Reshaping a nanobody interface, swap by swap

The target is the methylmalonyl-CoA carboxyltransferase 1.3S subunit from Rothia.

Target sequence: MPQNSNSPQHPNEHTLHSNQDDLGPTIVCAPFAGYLTLLVGQGEHVDAGQKLAIVEALKVETLVTARTHGRVGRITHTDGSYVTGGQLLLTIVPE

Starting nanobody, numbered sequentially along its chain: EVQLVESGGGVVQPGGSLRLSCAASGSTISGYVLYWYRQAAGIERELIATITRLGNPYYVDSVKGRFTISRDNSENTMYLQMNSLRAEDTGLYYCAARNFFSPDGFKYWGQGTLVTVSS

Computed backbone of the complex, before any changes:
Amino acid sequence: MPQNSNSPQHPNEHTLHSNQDDLGPTIVCAPFAGYLTLLVGQGEHVDAGQKLAIVEALKVETLVTARTHGRVGRITHTDGSYVTGGQLLLTIVPE
Amino acid sequence: EVQLVESGGGVVQPGGSLRLSCAASGSTISGYVLYWYRQAAGIERELIATITRLGNPYYVDSVKGRFTISRDNSENTMYLQMNSLRAEDTGLYYCAARNFFSPDGFKYWGQGTLVTVSS
């Protein structure tokens, strides 16, 4: 958990020297419980910052956006369905 | 149960504007999440905009600041203002409504109104 924007390289930080971790899908989860509206479909190309979904609770709602570019992989819920906080909504697969 | 009827479609030149209306009957729209979808030839029906029960509008990127969704609960009507129209906006435009308080997520659909953008 980085505390700073440019976390320092500590001498005892470990020896994992792989950039392979950057190749996996990005997981997109609901920020809280509510009803889902999907703004994208499976297989759609997305850019970082692109709007993916809305989660709407009784008194609040939020927009879920892409953190990375890629293609929408699996979408795990149908439009209009209820989701819980932390629940997987979709993945973004690197192109 | 709500019934929806779209109007305002037509033929317009590129760069032009149209305002679509979606009149609701049978229930008030105040408890509903409202949507505009469009369907062009050879493409699945796609969501283009939604306005939540709380009145907040959201848009897909393809309509980037050109379209404005709004609702008027006192007139039981939703609108889509479409500006700077392009040929790729041609299609059949549907309104839809989902009762926020219904657990089944069912959407009610209008019959659609045709928008043609051609020079």
């Amino acid at each position: 958990m980085p505390q700073n924007s440019n976390s320092p390289q500590h001498p005892n930080e470990h020896t994992l020297h792989s950039n392979q971790d950057d190749l996996g899908p990005t997981i997109v989860c609901a920020p809280f419980a509510g009803y889902l509206t999907l703004l994208v479909g499976q297989g759609e190309h997305v850019d970082a910052g692109q709007k993916l979904a809305i989660v709407e609770a009784l008194k609040v709602e939020t927009l879920v956006t892409a953190r990375t570019h890629g293609r929408v992989g699996r979408i795990t819920h149908t439009d209009g369905s209820y989701v819980t906080g932390g629940q997987l909504l979709l993945t973004i697969v690197p192109e | 149960e709500v019934q929806l009827v779209e109007s305002g479609g037509g033929v317009v030149q590129p760069g032009g504007s149209l305002r679509l209306s979606c009149a609701a009957s049978g229930s008030t729209i105040s408890g509903y999440v409202l949507y505009w979808y469009r369907q062009a030839a050879g493409i699945e029906r796609e969501l283009i905009a939604t306005i939540t029960r709380l009145g907040n509008p959201y848009y897909v990127d393809s309509v980037k600041g050109r379209f404005t969704i709004s609702r008027d609960n006192s007139e039981n009507t939703m609108y889509l203002q479409m500006n700077s129209l392009r040929a790729e906006d041609t299609g059949l435009y549907y309104c839809a409504a989902r009762n926020f308080f219904s657990p089944d997520g069912f959407k009610y659909w209008g019959q659609g109104t045709l928008v043609t953008v051609s020079s």

Every structure and every change in binding described here is a computer prediction, not a measurement.

Our first candidate puts isoleucine in place of the binder's Val33, in CDR1, and leucine in place of Tyr58, in CDR2. The valine only grazes target Glu56, while the tyrosine rests against target Ile54, Glu61 and Leu63 and hydrogen-bonds to Glu61. The pair is strongly disfavored by the calculation. No reliable pose emerges, and we cannot yet divide the blame. The starting design remains the template, our best so far.

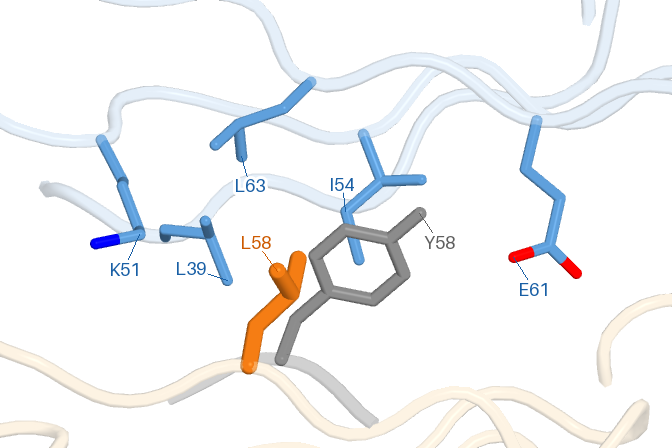
Leucine in place of Tyr58 near target Ile54, Glu61 and Leu63, with the old side chain gray, the new one orange and target residues blue. Each close-up shows one of several predicted models, with close polar atoms joined by dashes; the discussion ignores those that don't recur across predictions.

Now take isoleucine in place of Val33 alone, beside target Glu56. This is disfavored, though less severely. The pose is again uncertain; perhaps a larger nonpolar group fits poorly beside a carboxylate.

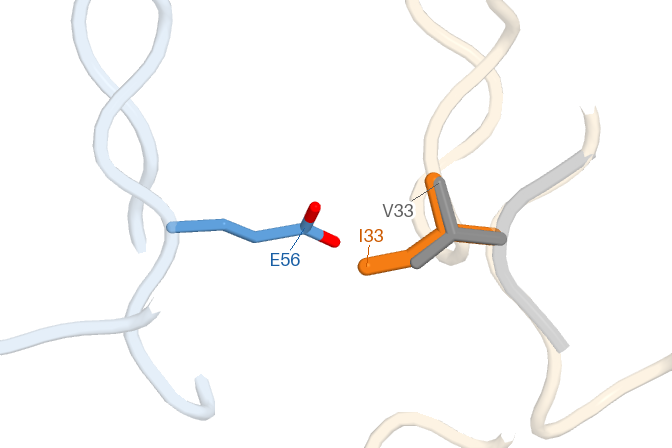
Isoleucine in place of Val33, beside target Glu56.

Next comes isoleucine in place of Arg53, in CDR2. The arginine hydrogen-bonds through its backbone to target Glu56, and it both touches target Leu58 and bonds to that residue's backbone. The calculation disfavors the swap and cannot place the binder confidently. A short, branched side chain probably cannot reproduce arginine's reach and polarity.

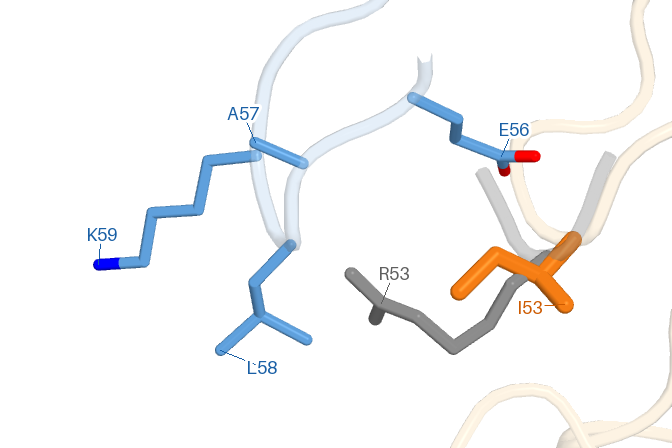
Isoleucine in place of Arg53, near target Glu56 and Leu58.

Consider threonine in place of Val33, at the edge of target Glu56, with arginine in place of Phe101, a CDR3 residue lying against target Leu58. This candidate is favored and becomes the template. Thr33 presses against Glu56 and hydrogen-bonds to it, while Arg101 finds no lasting partner. Binder Arg98 trades its contact with target Gly80 for a salt bridge to Glu56, and binder Leu47 leaves target Leu39. A hydroxyl on a valine-sized side chain plausibly suits the acid, though the two swaps are not separated.

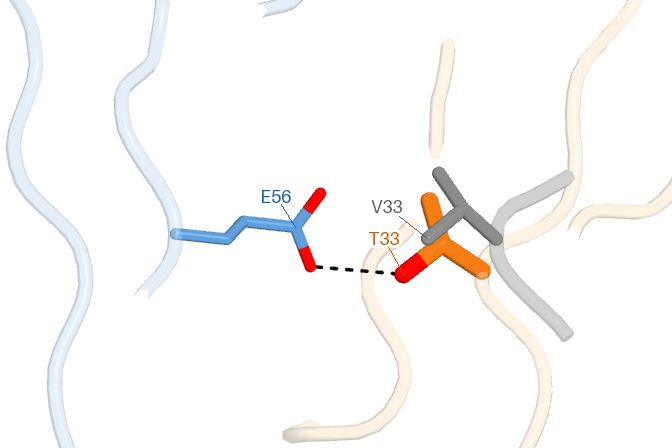
Threonine in place of Val33, beside target Glu56.

What about isoleucine in place of Phe106, a CDR3 residue with no persistent target contact? The calculation favors it, and we carry it forward. The isoleucine makes no stable contact either. Elsewhere, binder Arg98 exchanges its salt bridge for a hydrogen bond to the target's Gly80 backbone, binder Leu54 meets target Glu61, and binder Asp61 nears the like-charged target Glu44. The benefit seems indirect, and these contacts do not clearly explain it.

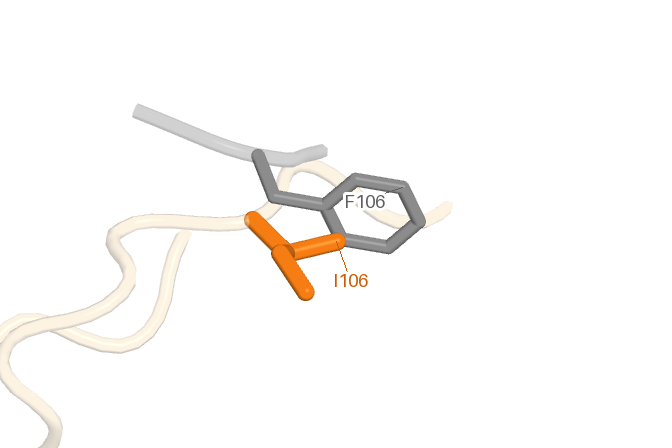
Isoleucine in place of Phe106, with the earlier binder overlaid on the new pose.

Back in CDR2, serine goes in place of Asn56, which leans on target Glu61 and hydrogen-bonds to it. The swap is heavily disfavored. Serine keeps the bond but loses the packing, and binder Arg98 shifts back from target Gly80 to Glu56. A hydrogen bond alone appears insufficient here.

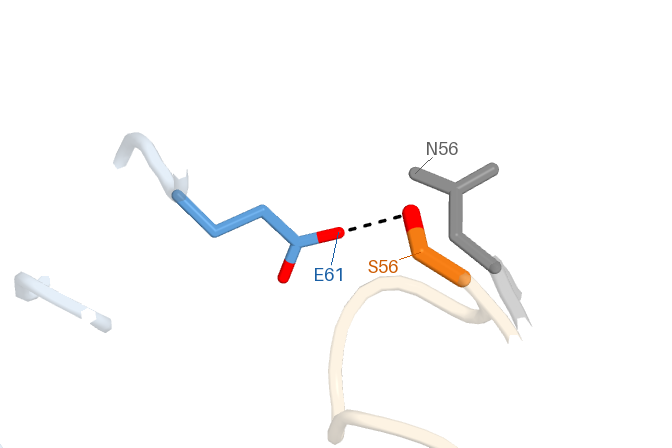
Serine in place of Asn56, beside target Glu61.

The next candidate has serine in place of Thr33, which touches and bonds to target Glu56, and glutamine in place of Arg98, which lies against target Tyr35 and bonds to Gly80. The calculation disfavors the combination. Serine retains only the hydrogen bond, and glutamine merely brushes arginine's partners. Either loosening could be responsible.

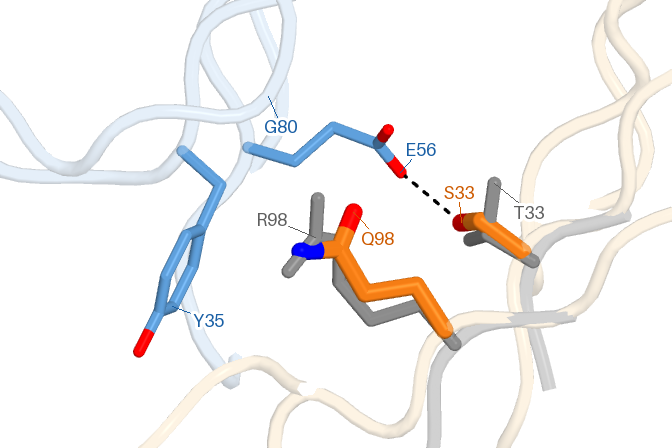
Serine in place of Thr33 and glutamine in place of Arg98, with target Tyr35, Glu56 and Gly80.

Now we have arginine in place of the binder's Tyr35, a CDR1 residue skimming target Thr37 and Glu56, and proline in place of Phe100, whose ring in CDR3 covers target Tyr35, Glu56, Ala57 and Leu58. This is disfavored by a wide margin. The arginine gains a hydrogen bond to target Thr37 and a salt bridge to Asp79, but proline keeps only target Tyr35. The lost aromatic surface, or a constrained loop, may outweigh those polar gains.

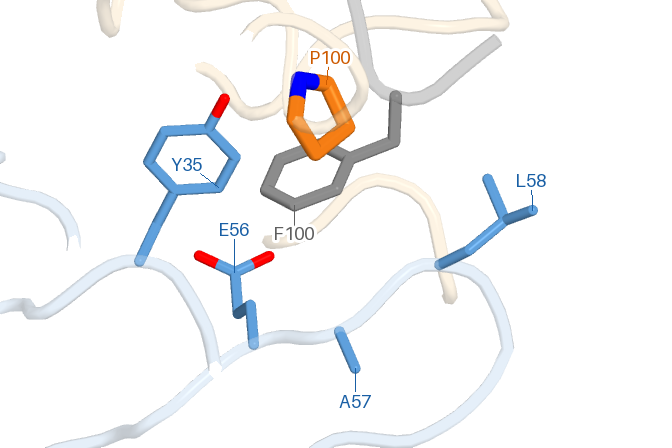
Proline in place of Phe100, with target Tyr35, Glu56, Ala57 and Leu58.

Try isoleucine in place of Thr33, the hydrogen-bond partner of target Glu56, with glutamate in place of Asp104, which grazes target Tyr35 from CDR3. The calculation strongly disfavors them, and gives no dependable pose. The missing hydroxyl is a suspect, but the glutamate may contribute.

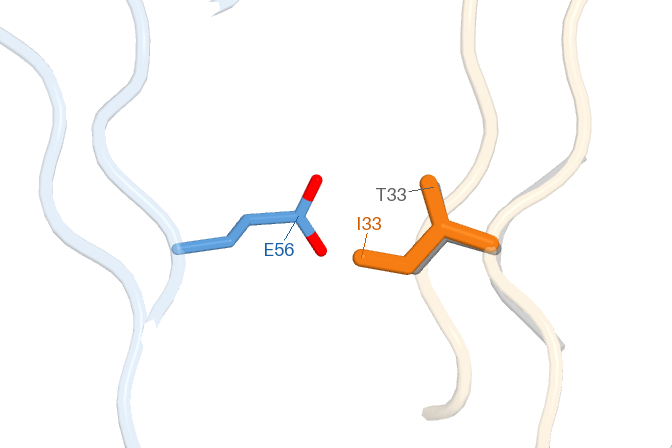
Isoleucine in place of Thr33 beside target Glu56, with the variant overlaid on the earlier pose.

Then comes valine in place of Tyr58, which in this template contacts target Leu39, Ile54 and Leu63 and hydrogen-bonds to Glu61. It is sharply disfavored. Valine still reaches the hydrophobic residues but cannot make the bond. Among other shifts, binder Val60 leaves target Leu39. Tyrosine likely earns its place by serving the greasy patch and the acid together.

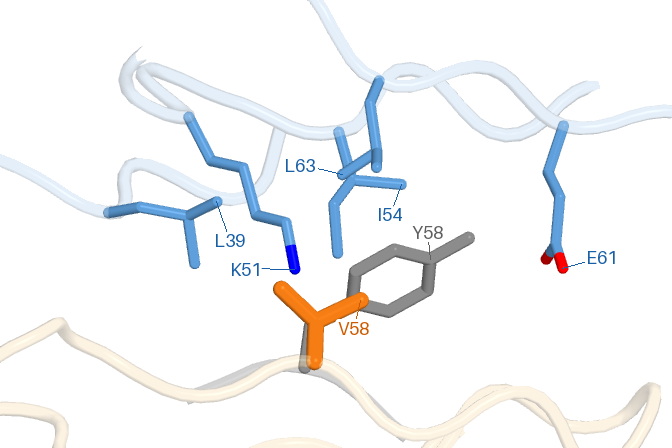
Valine in place of Tyr58, among target Leu39, Ile54, Glu61 and Leu63.

Another candidate puts leucine in place of Thr50, a CDR2 residue lightly touching target Thr37 and Ile54, and phenylalanine in place of Arg98, the partner of target Tyr35 and Gly80. The calculation disfavors this greatly. Without a trustworthy pose, crowding at position 50 and lost polar bonding at 98 remain guesses.

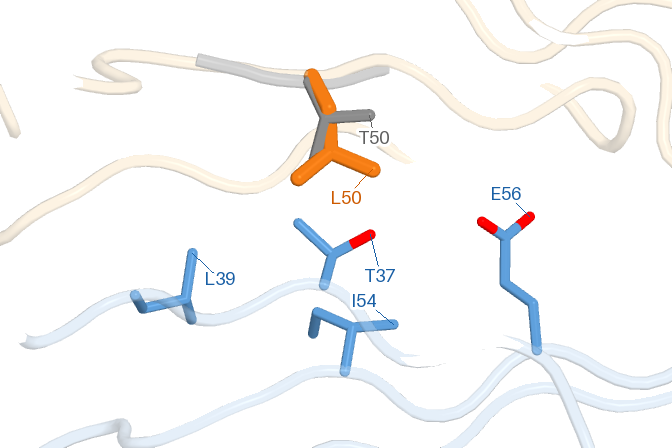
Leucine in place of Thr50, near target Thr37 and Ile54.

Here is glutamine in place of Arg98 by itself, again where arginine meets target Tyr35 and Gly80. It is disfavored. Only a faint touch on Gly80 survives, suggesting that the shorter, neutral side chain cannot span this site. This swap could account for the earlier result with Ser33.

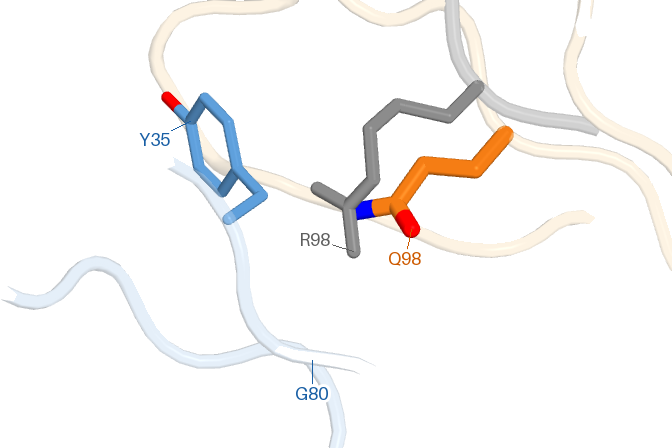
Glutamine in place of Arg98, near target Tyr35 and Gly80.

We turn to tyrosine in place of Asn56, which both packs against and bonds to target Glu61. The calculation disfavors it. Tyrosine keeps the packing and loses the bond, the reverse of serine, so the position seems to want both.

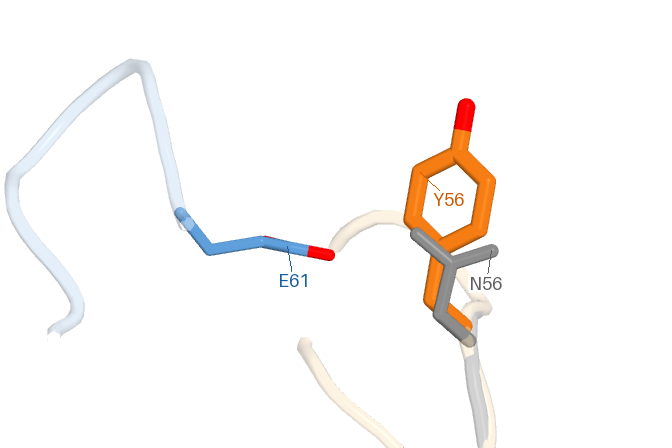
Tyrosine in place of Asn56, beside target Glu61.

Nearby in CDR2, asparagine goes in place of Thr52, which nestles against target Glu56 and Glu61 and hydrogen-bonds to the latter. This candidate is strongly disfavored, with no convincing pose. Asparagine can donate hydrogen bonds too, so threonine's compact shape probably matters.

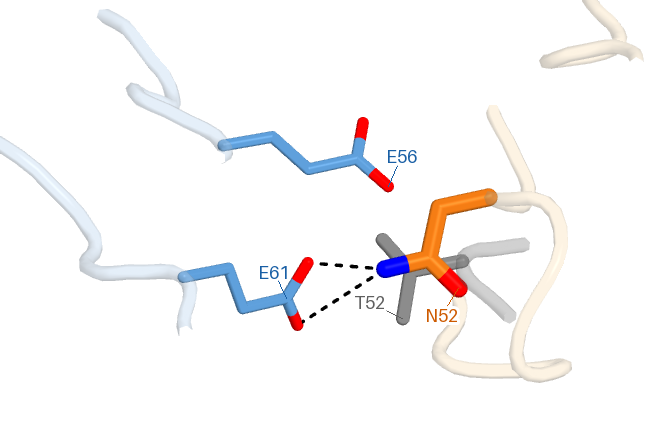
Asparagine in place of Thr52, with target Glu56 and Glu61.

Now consider aspartate in place of Ser102, a CDR3 residue without a regular target partner. The swap is favored by the calculation and joins the template. Aspartate only brushes target Tyr35. However, binder Ile106 settles against target Asp79, and binder Arg98 regains its salt bridge to Glu56 while giving up the Gly80 hydrogen bond. Binder Asp61 moves away from target Glu44, and binder Phe100 leaves target Tyr35. The gain may come from a repositioned loop.

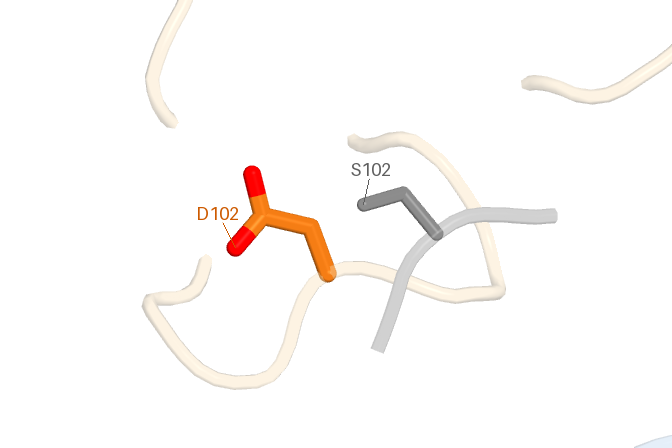
Aspartate in place of Ser102, with the earlier binder overlaid on the new pose.

In the same loop, take valine in place of Pro103, which skims target Tyr35, and asparagine in place of Ile106, which rests on target Asp79. Together they are heavily disfavored. Valine just reaches target Tyr82, asparagine holds no contact, and binder Arg98 comes off target Gly80. Losing proline's rigidity, isoleucine's packing or both may unsettle the loop.

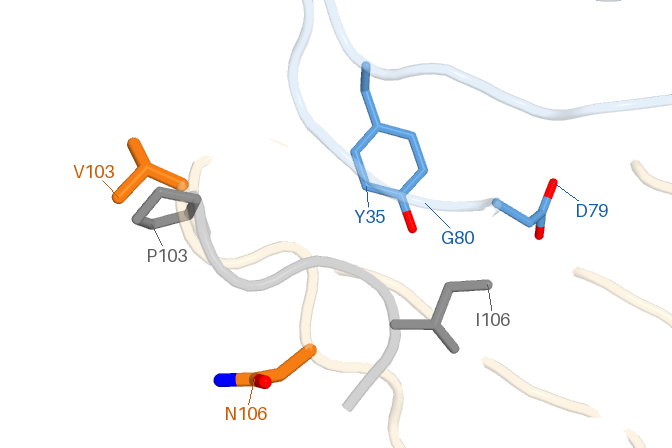
Valine in place of Pro103 and asparagine in place of Ile106, with target Tyr35, Asp79 and Gly80.

Next is isoleucine in place of Leu54, which sits against target Val60 from CDR2. The calculation disfavors it. The side chain moves to target Glu61, while binder Phe100 picks up target Ala57. Different branching apparently trades a hydrophobic neighbor for a less suitable charged one.

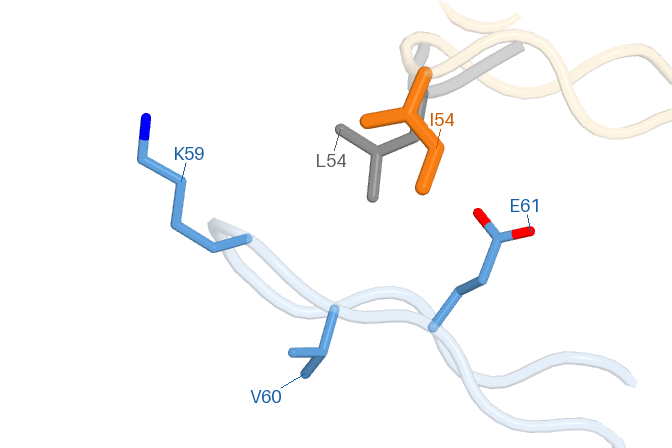
Isoleucine in place of Leu54, near target Val60 and Glu61.

Then we have isoleucine in place of Thr33 alone, where threonine touches and hydrogen-bonds to target Glu56. It is strongly disfavored, and the binder has no reliable placement. Every candidate with isoleucine here behaves this way in losing its pose, which supports the inference that Glu56 prefers a small, polar neighbor.

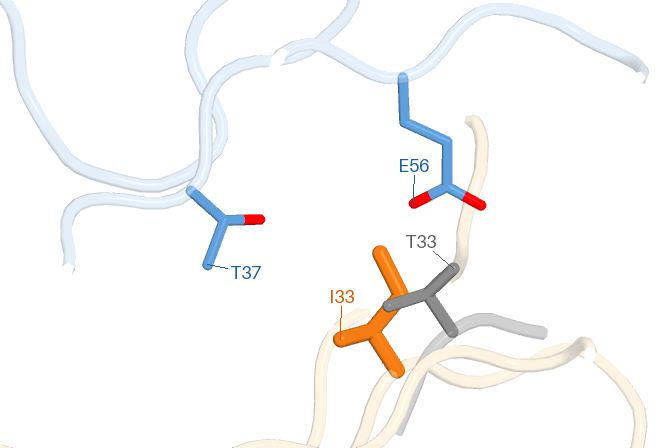
Isoleucine in place of Thr33, near target Thr37 and Glu56.

The best design therefore carries Thr33, Arg101, Asp102 and Ile106. The calculation favors it greatly over the start and predicts its interface confidently.

Final sequence: EVQLVESGGGVVQPGGSLRLSCAASGSTISGYTLYWYRQAAGIERELIATITRLGNPYYVDSVKGRFTISRDNSENTMYLQMNSLRAEDTGLYYCAARNFRDPDGIKYWGQGTLVTVSS

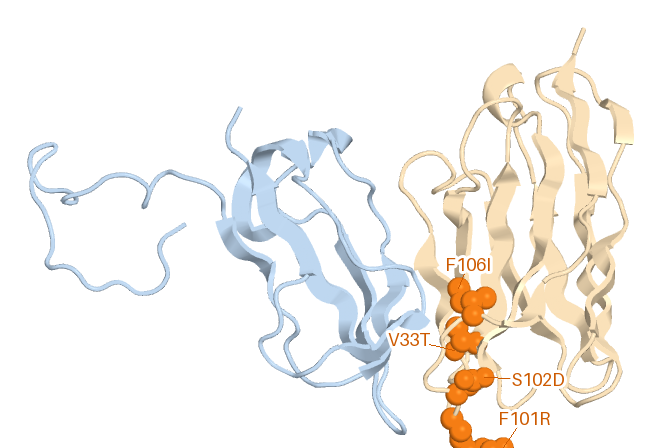
The final complex, with the target pale blue, the binder pale orange and side chains that differ from the start as orange spheres.

So what does this target want? The predictions favor snug hydrogen-bond donors around its two strand glutamates: binder Thr33 for Glu56, and binder Thr52, Asn56 and Tyr58 for Glu61. That tyrosine's ring also covers target Leu39, Ile54 and Leu63. They favor arginine at binder position 53, bonding to the target's Leu58 backbone, and at 98, reaching target Tyr35, Gly80 and Glu56. Nonpolar side chains complete the modelled interface, with binder Leu54 on target Val60, Phe100 on target Leu58 and Ile106 against target Asp79. Aspartate at binder position 102 seems to help indirectly.

The predictions argue against isoleucine at binder positions 33, 53 and 54, against shortening Arg98 or making Tyr58 aliphatic, and against any swap around the two glutamates that keeps only the hydrogen bond or only the packing.